# Mutating a minibinder against a YtxH domain-containing protein

The target is a YtxH domain-containing protein from Gemmatimonadota.

Target sequence: MRSRTRVFMGSVAVGVAAGWMLAQQRLARHQRDLFSPRPLRRLAALGYLAGQEGIETVRVLRDYLRWERQPMLRQRADAIVRRMEATIG

Starting minibinder: SEEEEEIKEEVKYIIKAIFFEAEDSSDPKKALKEAIKLVKEIVKDDDDDDDDDDDDDDDDEEILDMAENLLDKLGNMDDESLRKLFRRLDKAF

The two are predicted to dock like this:
Amino acid sequence: MRSRTRVFMGSVAVGVAAGWMLAQQRLARHQRDLFSPRPLRRLAALGYLAGQEGIETVRVLRDYLRWERQPMLRQRADAIVRRMEATIG
Amino acid sequence: SEEEEEIKEEVKYIIKAIFFEAEDSSDPKKALKEAIKLVKEIVKDDDDDDDDDDDDDDDDEEILDMAENLLDKLGNMDDESLRKLFRRLDKAF
């Protein structure tokens, strides 16, 4: 009587789908937090975006740099953009 | 709870941001001190700007305290271990 394999495989499939949905929600949230009035939230969004390599991230960060005035946040965002442009390009 | 998960996720991405490119540093301990300085300046720089309030700042203070405790533990690691950690952080997310 080993029906645990079917339950286990069903649970894995549900976990993968839930994980993917949570990842999509995190992406949307961090893109909004990039322009938050709280600097720690902006810093966290930069850390998230640093792992999302791609031309779209570069474009978002360049828009962010037009808006952000805090020098340390600007310096960090600029470093991320430079690394991504070197990788893409 | 959902709020605890959100705080943990925020702390993880703050750590990734402050250690960005730390693996490329020729001096990992200096990179660590620069990361600590960045966090302290971002938080402390509110002295004059907007002094008020600290209404929800208890959460920020808890995040900063957790980050500082983690950074102290990292400061006790040797350079090779720090480089491995920085490399893993760069790839983890």
């Amino acid at each position: 009587m080993r029906s645990r394999t079917r339950v286990f495989m069903g649970s894995v499939a549900v976990g993968v789908a839930a994980g993917w949905m949570l990842a999509q929600q995190r992406l949307a949230r961090h893109q909004r937090d990039l322009f938050s009035p709280r600097p720690l939230r902006r810093l966290a969004a930069l850390g998230y975006l640093a792992g999302q390599e791609g031309i779209e991230t570069v474009r978002v960060l360049r828009d962010y740099l037009r808006w952000e005035r805090q020098p340390m946040l600007r310096q960090r965002a600029d470093a991320i953009v430079r690394r991504m442009e070197a990788t893409i390009g | 709870s959902e709020e605890e998960e959100e705080i943990k996720e925020e702390v993880k991405y703050i750590i990734k941001a402050i250690f960005f490119e730390a693996e490329d540093s020729s001096d990992p301990k200096k990179a660590l001190k620069e990361a600590i300085k960045l966090v302290k300046e971002i938080v402390k720089d509110d002295d004059d700007d907007d002094d008020d309030d600290d209404d929800d700042d208890d959460d920020d203070e808890e995040i900063l305290d957790m980050a500082e405790n983690l950074l102290d533990k990292l400061g006790n690691m040797d350079d090779e271990s720090l480089r491995k950690l920085f490399r893993r952080l760069d790839k983890a997310f």

All structures and binding outcomes here are computer predictions, not measurements.

## Trial 1: F20T

With F20T, predicted affinity decreases sharply from that of the starting design, the first template. The binder's Phe20 rests its ring against the target's Ala50, Ala79, Ile80 and Arg83, whereas the threonine variant has no reliable pose. A small, polar side chain probably cannot cover this largely nonpolar patch.

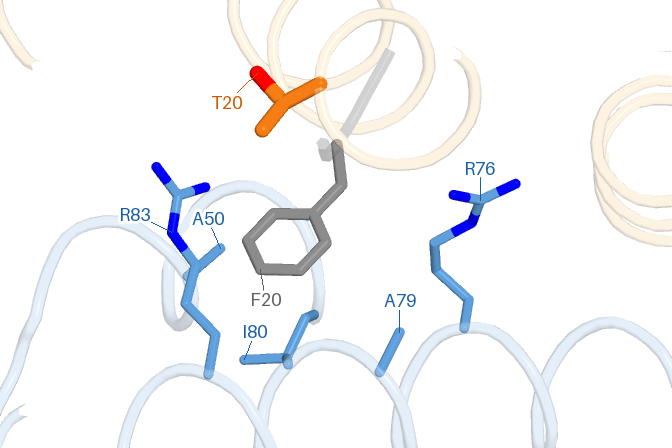
F20T overlaid on the template's pose, with the old side chain gray, the new one orange, and target residues including Ala50, Ile80 and Arg83 blue. The close-ups each come from a single predicted structure, whose polar contacts are dashed; only those that persist from model to model count as bonds in the text.

## Trial 2: F20P

F20P makes the binder less likely to bind, by the model. No dependable placement emerges here either. Proline is nonpolar, but it lacks the phenyl ring's reach and constrains the loop's backbone, so greasiness alone seems insufficient.

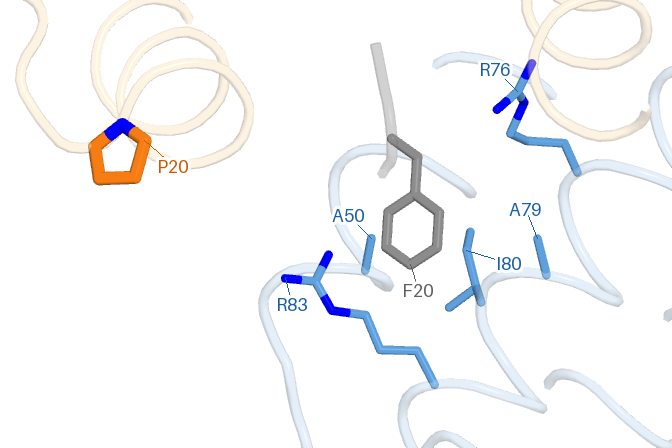
F20P overlaid on the template's pose, near target Ala50, Ala79, Ile80 and Arg83.

## Trial 3: A17V and E21Q

Together, A17V and E21Q are predicted to be very damaging. In the template, binder Ala17 sits against target Leu43 and makes a backbone hydrogen bond with Arg76, while binder Glu21 grazes Ala79 and Arg83. The variant's pose is uncertain. Crowding by valine or loss of a charge near arginine could each be responsible.

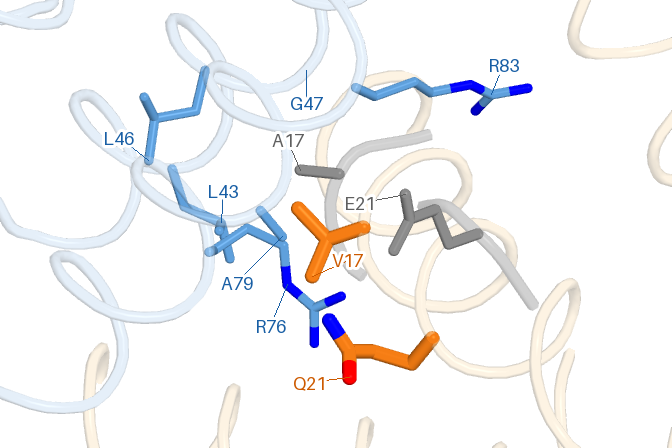
A17V and E21Q overlaid on the template's pose, near target Leu43, Arg76 and Arg83.

## Trial 4: D59F

The modelled interaction gets stronger with D59F. Asp59, in the binder's third helix, has no lasting contact with the target, but Phe59 lies against target Arg41. An aromatic ring suits both arginine's aliphatic stem and its flat, charged tip, which may explain the gain. This design becomes the template.

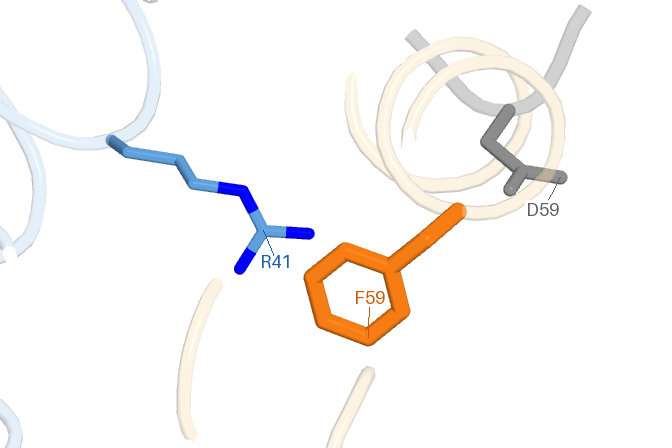
D59F beside target Arg41.

## Trial 5: A17M and D46E

The pair A17M and D46E leaves the binder much less likely to bind, by the model. Binder Ala17 nestles against target Leu43 and Leu46, and binder Asp46 touches Pro39; the variant cannot be placed with confidence. A second setback with a larger residue at 17 suggests limited room, though neither trial isolates that position.

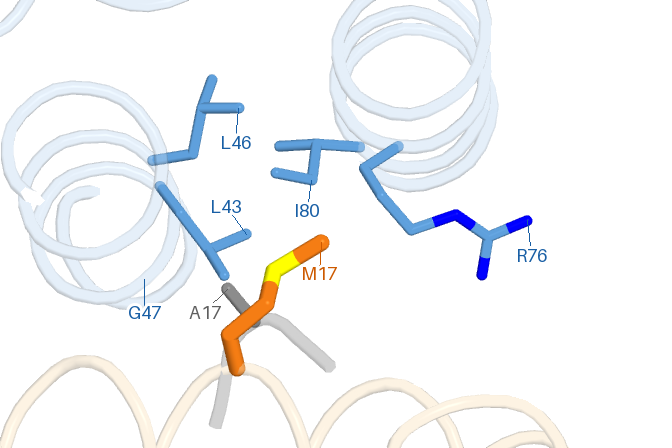
A17M near target Leu43, Leu46 and Arg76.

## Trial 6: E9L and Y13G

Combining E9L with Y13G greatly weakens the modelled interaction. Binder Glu9 only brushes target Arg26 in this template, while binder Tyr13 spreads across His30, Ala44, Gly47 and Tyr48. No trustworthy pose remains. Glycine removes that broad ring and tends to destabilize helices, making it the likelier cause, although the mutations are not separated.

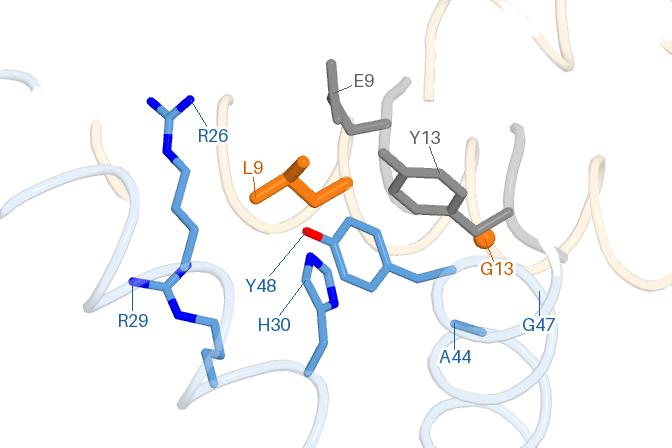
Y13G and E9L near target Arg26, His30, Ala44 and Tyr48.

## Trial 7: F93N

Predicted affinity increases greatly with F93N. Phe93, the binder's last residue, has no persistent target contact, and Asn93 only skims the target's Gly51 and Gln52. Binder Lys16 also loses its packing against Gly47 and Ala50. These contacts do not explain so large a gain; a polar residue may simply suit the chain end better. F93N joins D59F in the template.

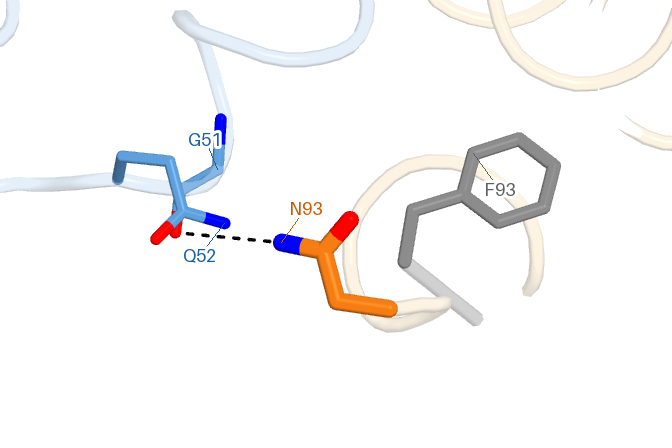
F93N beside target Gly51 and Gln52.

## Trial 8: I42V

I42V is predicted to be tolerated, with little change either way. Ile42, in the binder's second helix, contacts target Pro39, Leu43 and Leu73. Valine gives up Leu43 but keeps the others, so a slightly shorter branched side chain appears adequate. The template retains isoleucine.

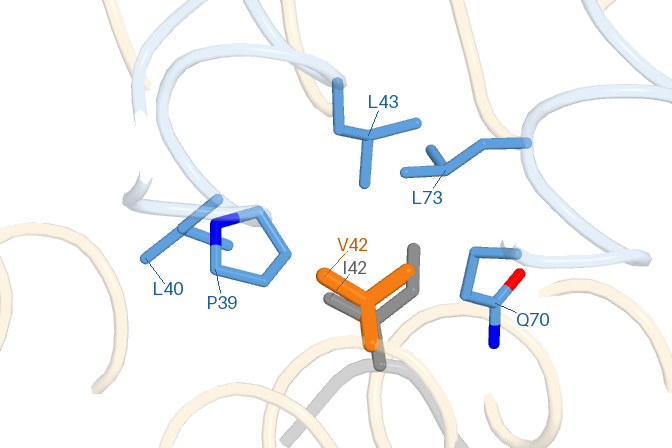
I42V among target Pro39, Leu43 and Leu73.

## Trial 9: E21L

Under E21L, predicted affinity decreases steeply. The binder's loop residue Glu21 lies against target Arg83, and the leucine variant finds no convincing pose. Although the contact is not a salt bridge, an acid may suit the positive surroundings of Arg76 and Arg83 better than a hydrocarbon does.

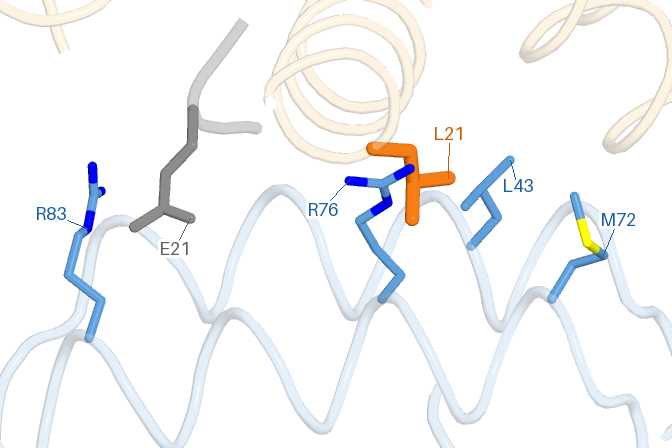
E21L overlaid on the template's pose, near target Arg76 and Arg83.

## Trial 10: E21A

E21A is predicted to be highly damaging. Alanine removes most of the side chain that meets target Arg83, and the binder's placement again becomes unreliable. Since small and large nonpolar replacements fare alike, losing glutamate probably matters more than adding bulk.

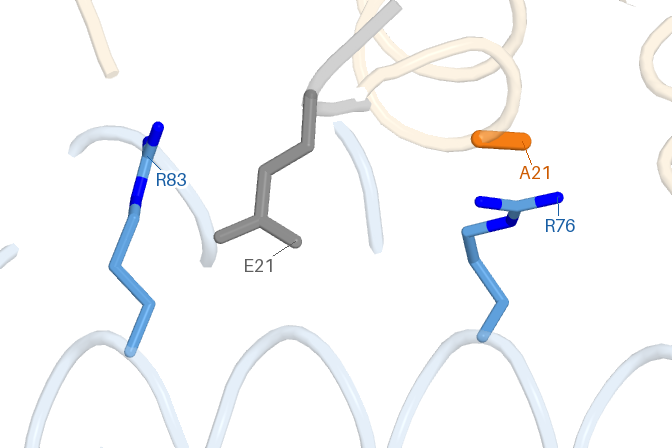
E21A overlaid on the template's pose, beside target Arg76 and Arg83.

## Trial 11: L38W

The modelled interaction gets weaker with L38W. Binder Leu38 contacts target Met72, and tryptophan reaches Leu43 as well. Elsewhere, binder Ile42 and Val43 pick up target Gln70 and Leu40, respectively, but binder Glu21 leaves Arg83 and Ile42 leaves target Leu43. The bulky ring seems to shift the interface, at a net cost.

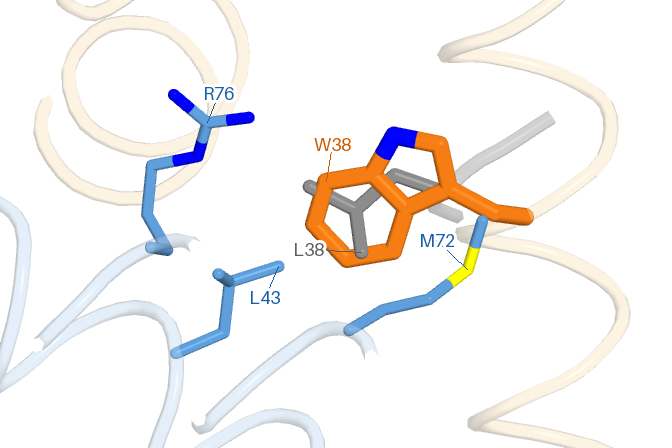
L38W near target Leu43, Met72 and Arg76.

## Trial 12: I42Y

By the model, I42Y makes binding far less likely. Binder Ile42 fits among target Pro39, Leu43 and Leu73, while the tyrosine variant has no well-defined pose. Given that valine is accepted, a long ring with a polar tip is probably too much for this nonpolar site.

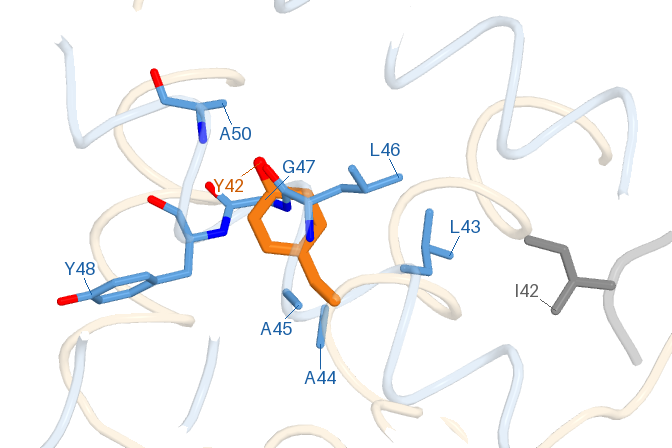
I42Y overlaid on the template's pose, with target Leu43, Leu46 and Tyr48.

## Trial 13: D90E and N93L

Predicted affinity decreases substantially when D90E accompanies N93L. Binder Asp90 forms a salt bridge with target Arg83, and binder Asn93 lightly touches Gly51 and Gln52. Neither replacement holds a target contact, though binder Asp60 gains one with Leu40. The lost bridge, the return of a hydrophobic terminus, or both could account for the drop.

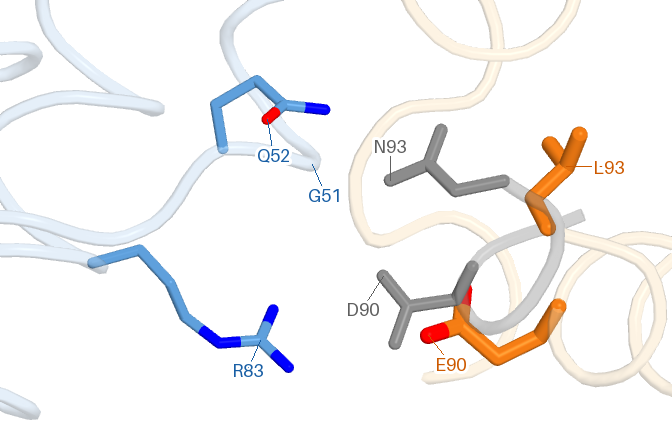
D90E and N93L near target Gly51, Gln52 and Arg83.

## Trial 14: E10Y and D45E

E10Y with D45E is predicted to be advantageous. Binder Glu10 hydrogen-bonds to target His30 but sits near the like charge of Asp33. Tyr10 instead hydrogen-bonds to Asp33 and packs against it, Arg41 and Ala44. Meanwhile, binder Asp45's hydrogen bond to Gln70 dwindles to a faint touch with glutamate. Relieved repulsion and added packing at position 10 are a plausible explanation, but neither mutation is tested alone. Both enter the template.

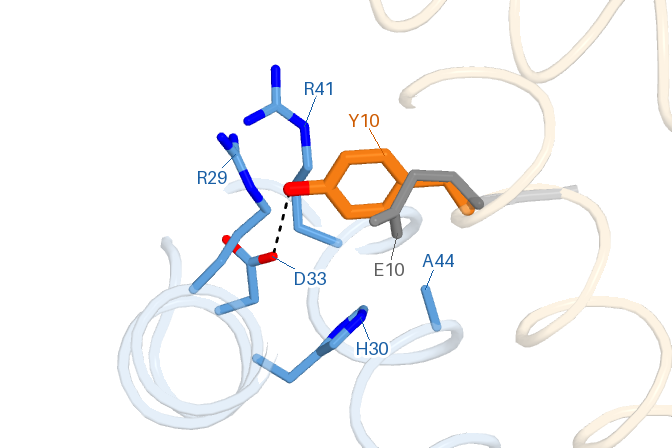
E10Y near target His30, Asp33, Arg41 and Ala44.

## Trial 15: L38Q and D49Q

With L38Q and D49Q, the binder is less likely to bind, by the model. Binder Leu38 touches target Leu43 and Met72 in this template, and glutamine keeps only Met72. Neither residue at 49 engages the target consistently. Binder Asp60 gains Leu40, but Phe20 loses its backbone hydrogen bond to Arg76, Ile42 its contact with Leu73, and Asp54 its salt bridge with Arg38. A polar amide at 38 may unsettle the nonpolar packing.

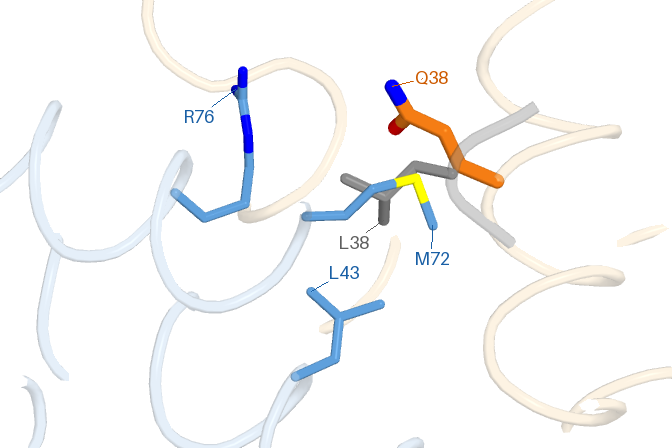
L38Q near target Leu43, Met72 and Arg76.

## Trial 16: E21V

The modelled interaction gets much weaker with E21V. Binder Glu21 now only grazes target Ala79 and Arg83, whereas valine leans on Arg76. The backbone hydrogen bonds from binder Ala17 and Phe20 to Arg76 disappear, as does Ile42's contact with Leu43, although binder Asp56 gains a salt bridge with Arg38. Every uncharged replacement tried at 21 accompanies a large loss, suggesting that glutamate matters more than its light contacts imply.

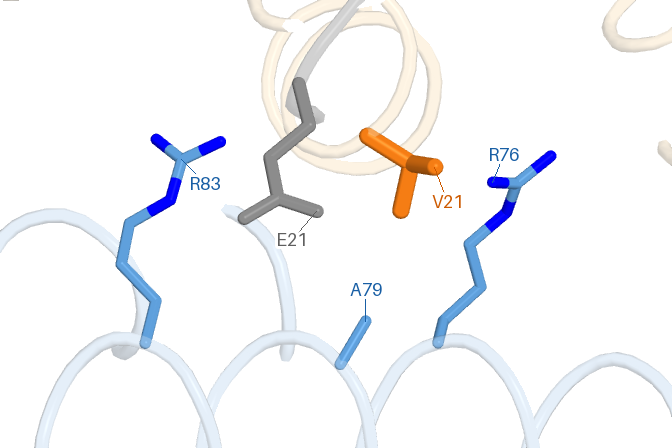
E21V near target Arg76, Ala79 and Arg83.

## Trial 17: L38I

L38I leaves predicted affinity essentially unchanged. Isoleucine keeps the binder's contact with target Met72 and trades Leu43 for Arg76. Set beside tryptophan and glutamine, this suggests that a medium-sized aliphatic residue is what fits. Leucine stays in the template.

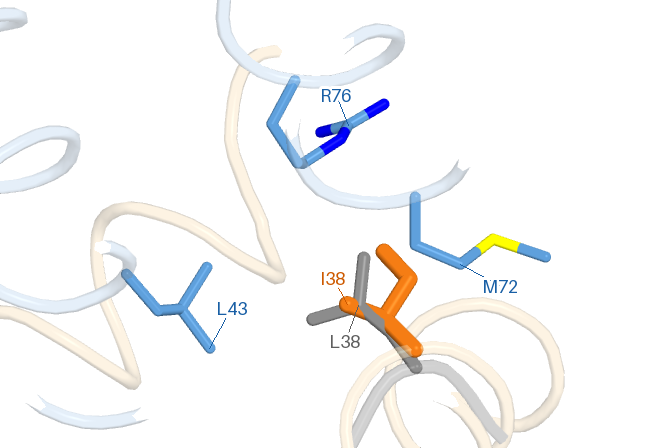
L38I beside target Leu43, Met72 and Arg76.

## Trial 18: D49Q and L85F

D49Q and L85F are predicted to be tolerated, with no clear gain, and are not carried forward. Binder Gln49 hydrogen-bonds to the backbone of target Pro37, where aspartate has no stable contact, while binder Ile42 loses Leu43. Position 85 stays off the interface with either residue. The neutral result points to L38Q as the likelier problem in trial 15.

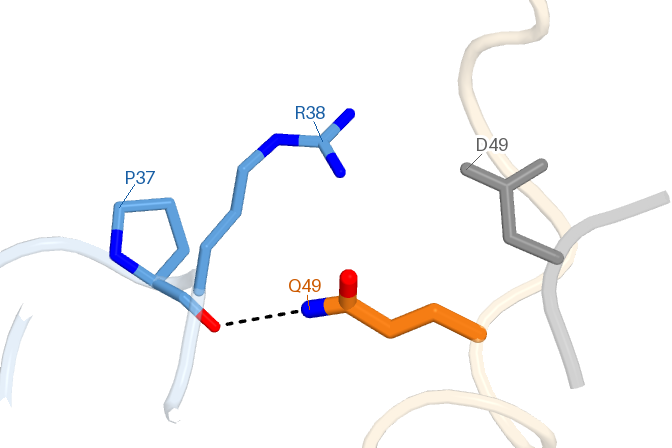
D49Q near target Pro37 and Arg38.

## The resulting design

The best design is the template from trial 14, carrying E10Y, D45E, D59F and F93N. Its modelled interface is confident, and it is predicted to bind far better than the starting design.

Final sequence: SEEEEEIKEYVKYIIKAIFFEAEDSSDPKKALKEAIKLVKEIVKEDDDDDDDDDDDDDFDEEILDMAENLLDKLGNMDDESLRKLFRRLDKAN

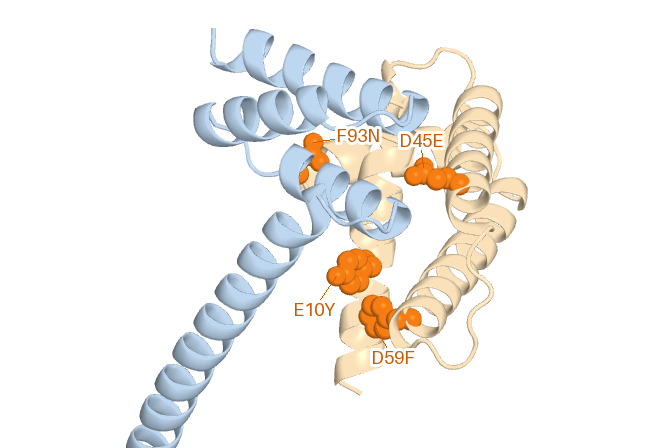
The final complex, with the target pale blue, the binder pale orange and the side chains that differ from the start as orange spheres.

## What this target wants from a binder

The predictions favor a nonpolar center around target Leu43, met by binder Ile14, Ala17, Ile18, Leu38 and Ile42. Positions 38 and 42 suit moderate aliphatic side chains, and 17 probably needs to stay small. Aromatic rings flank this center: binder Tyr13 over target Ala44 and Gly47, Phe20 against Ala50 and Ile80, Tyr10 by Asp33, and Phe59 on Arg41.

Around the edge, the model favors acids facing the target's arginines. Binder Glu6 and Glu9 pair with Arg29 and Arg26; Asp54, Asp56, Asp57 and Asp60 serve Arg38 and Arg41; and Glu23 and Asp90 meet Arg83. Most of these are not tested individually. Glutamate at 21 and a polar residue at 93 are also preferred, despite their slight contacts.

The predictions argue against removing the ring at 20, placing large aromatics at 38 or 42, and replacing Glu21 with a nonpolar residue. On the weaker evidence of paired mutations, they also discourage glycine at 13, bulk at 17, glutamine at 38, lengthening Asp90, and an acid at 10 facing target Asp33.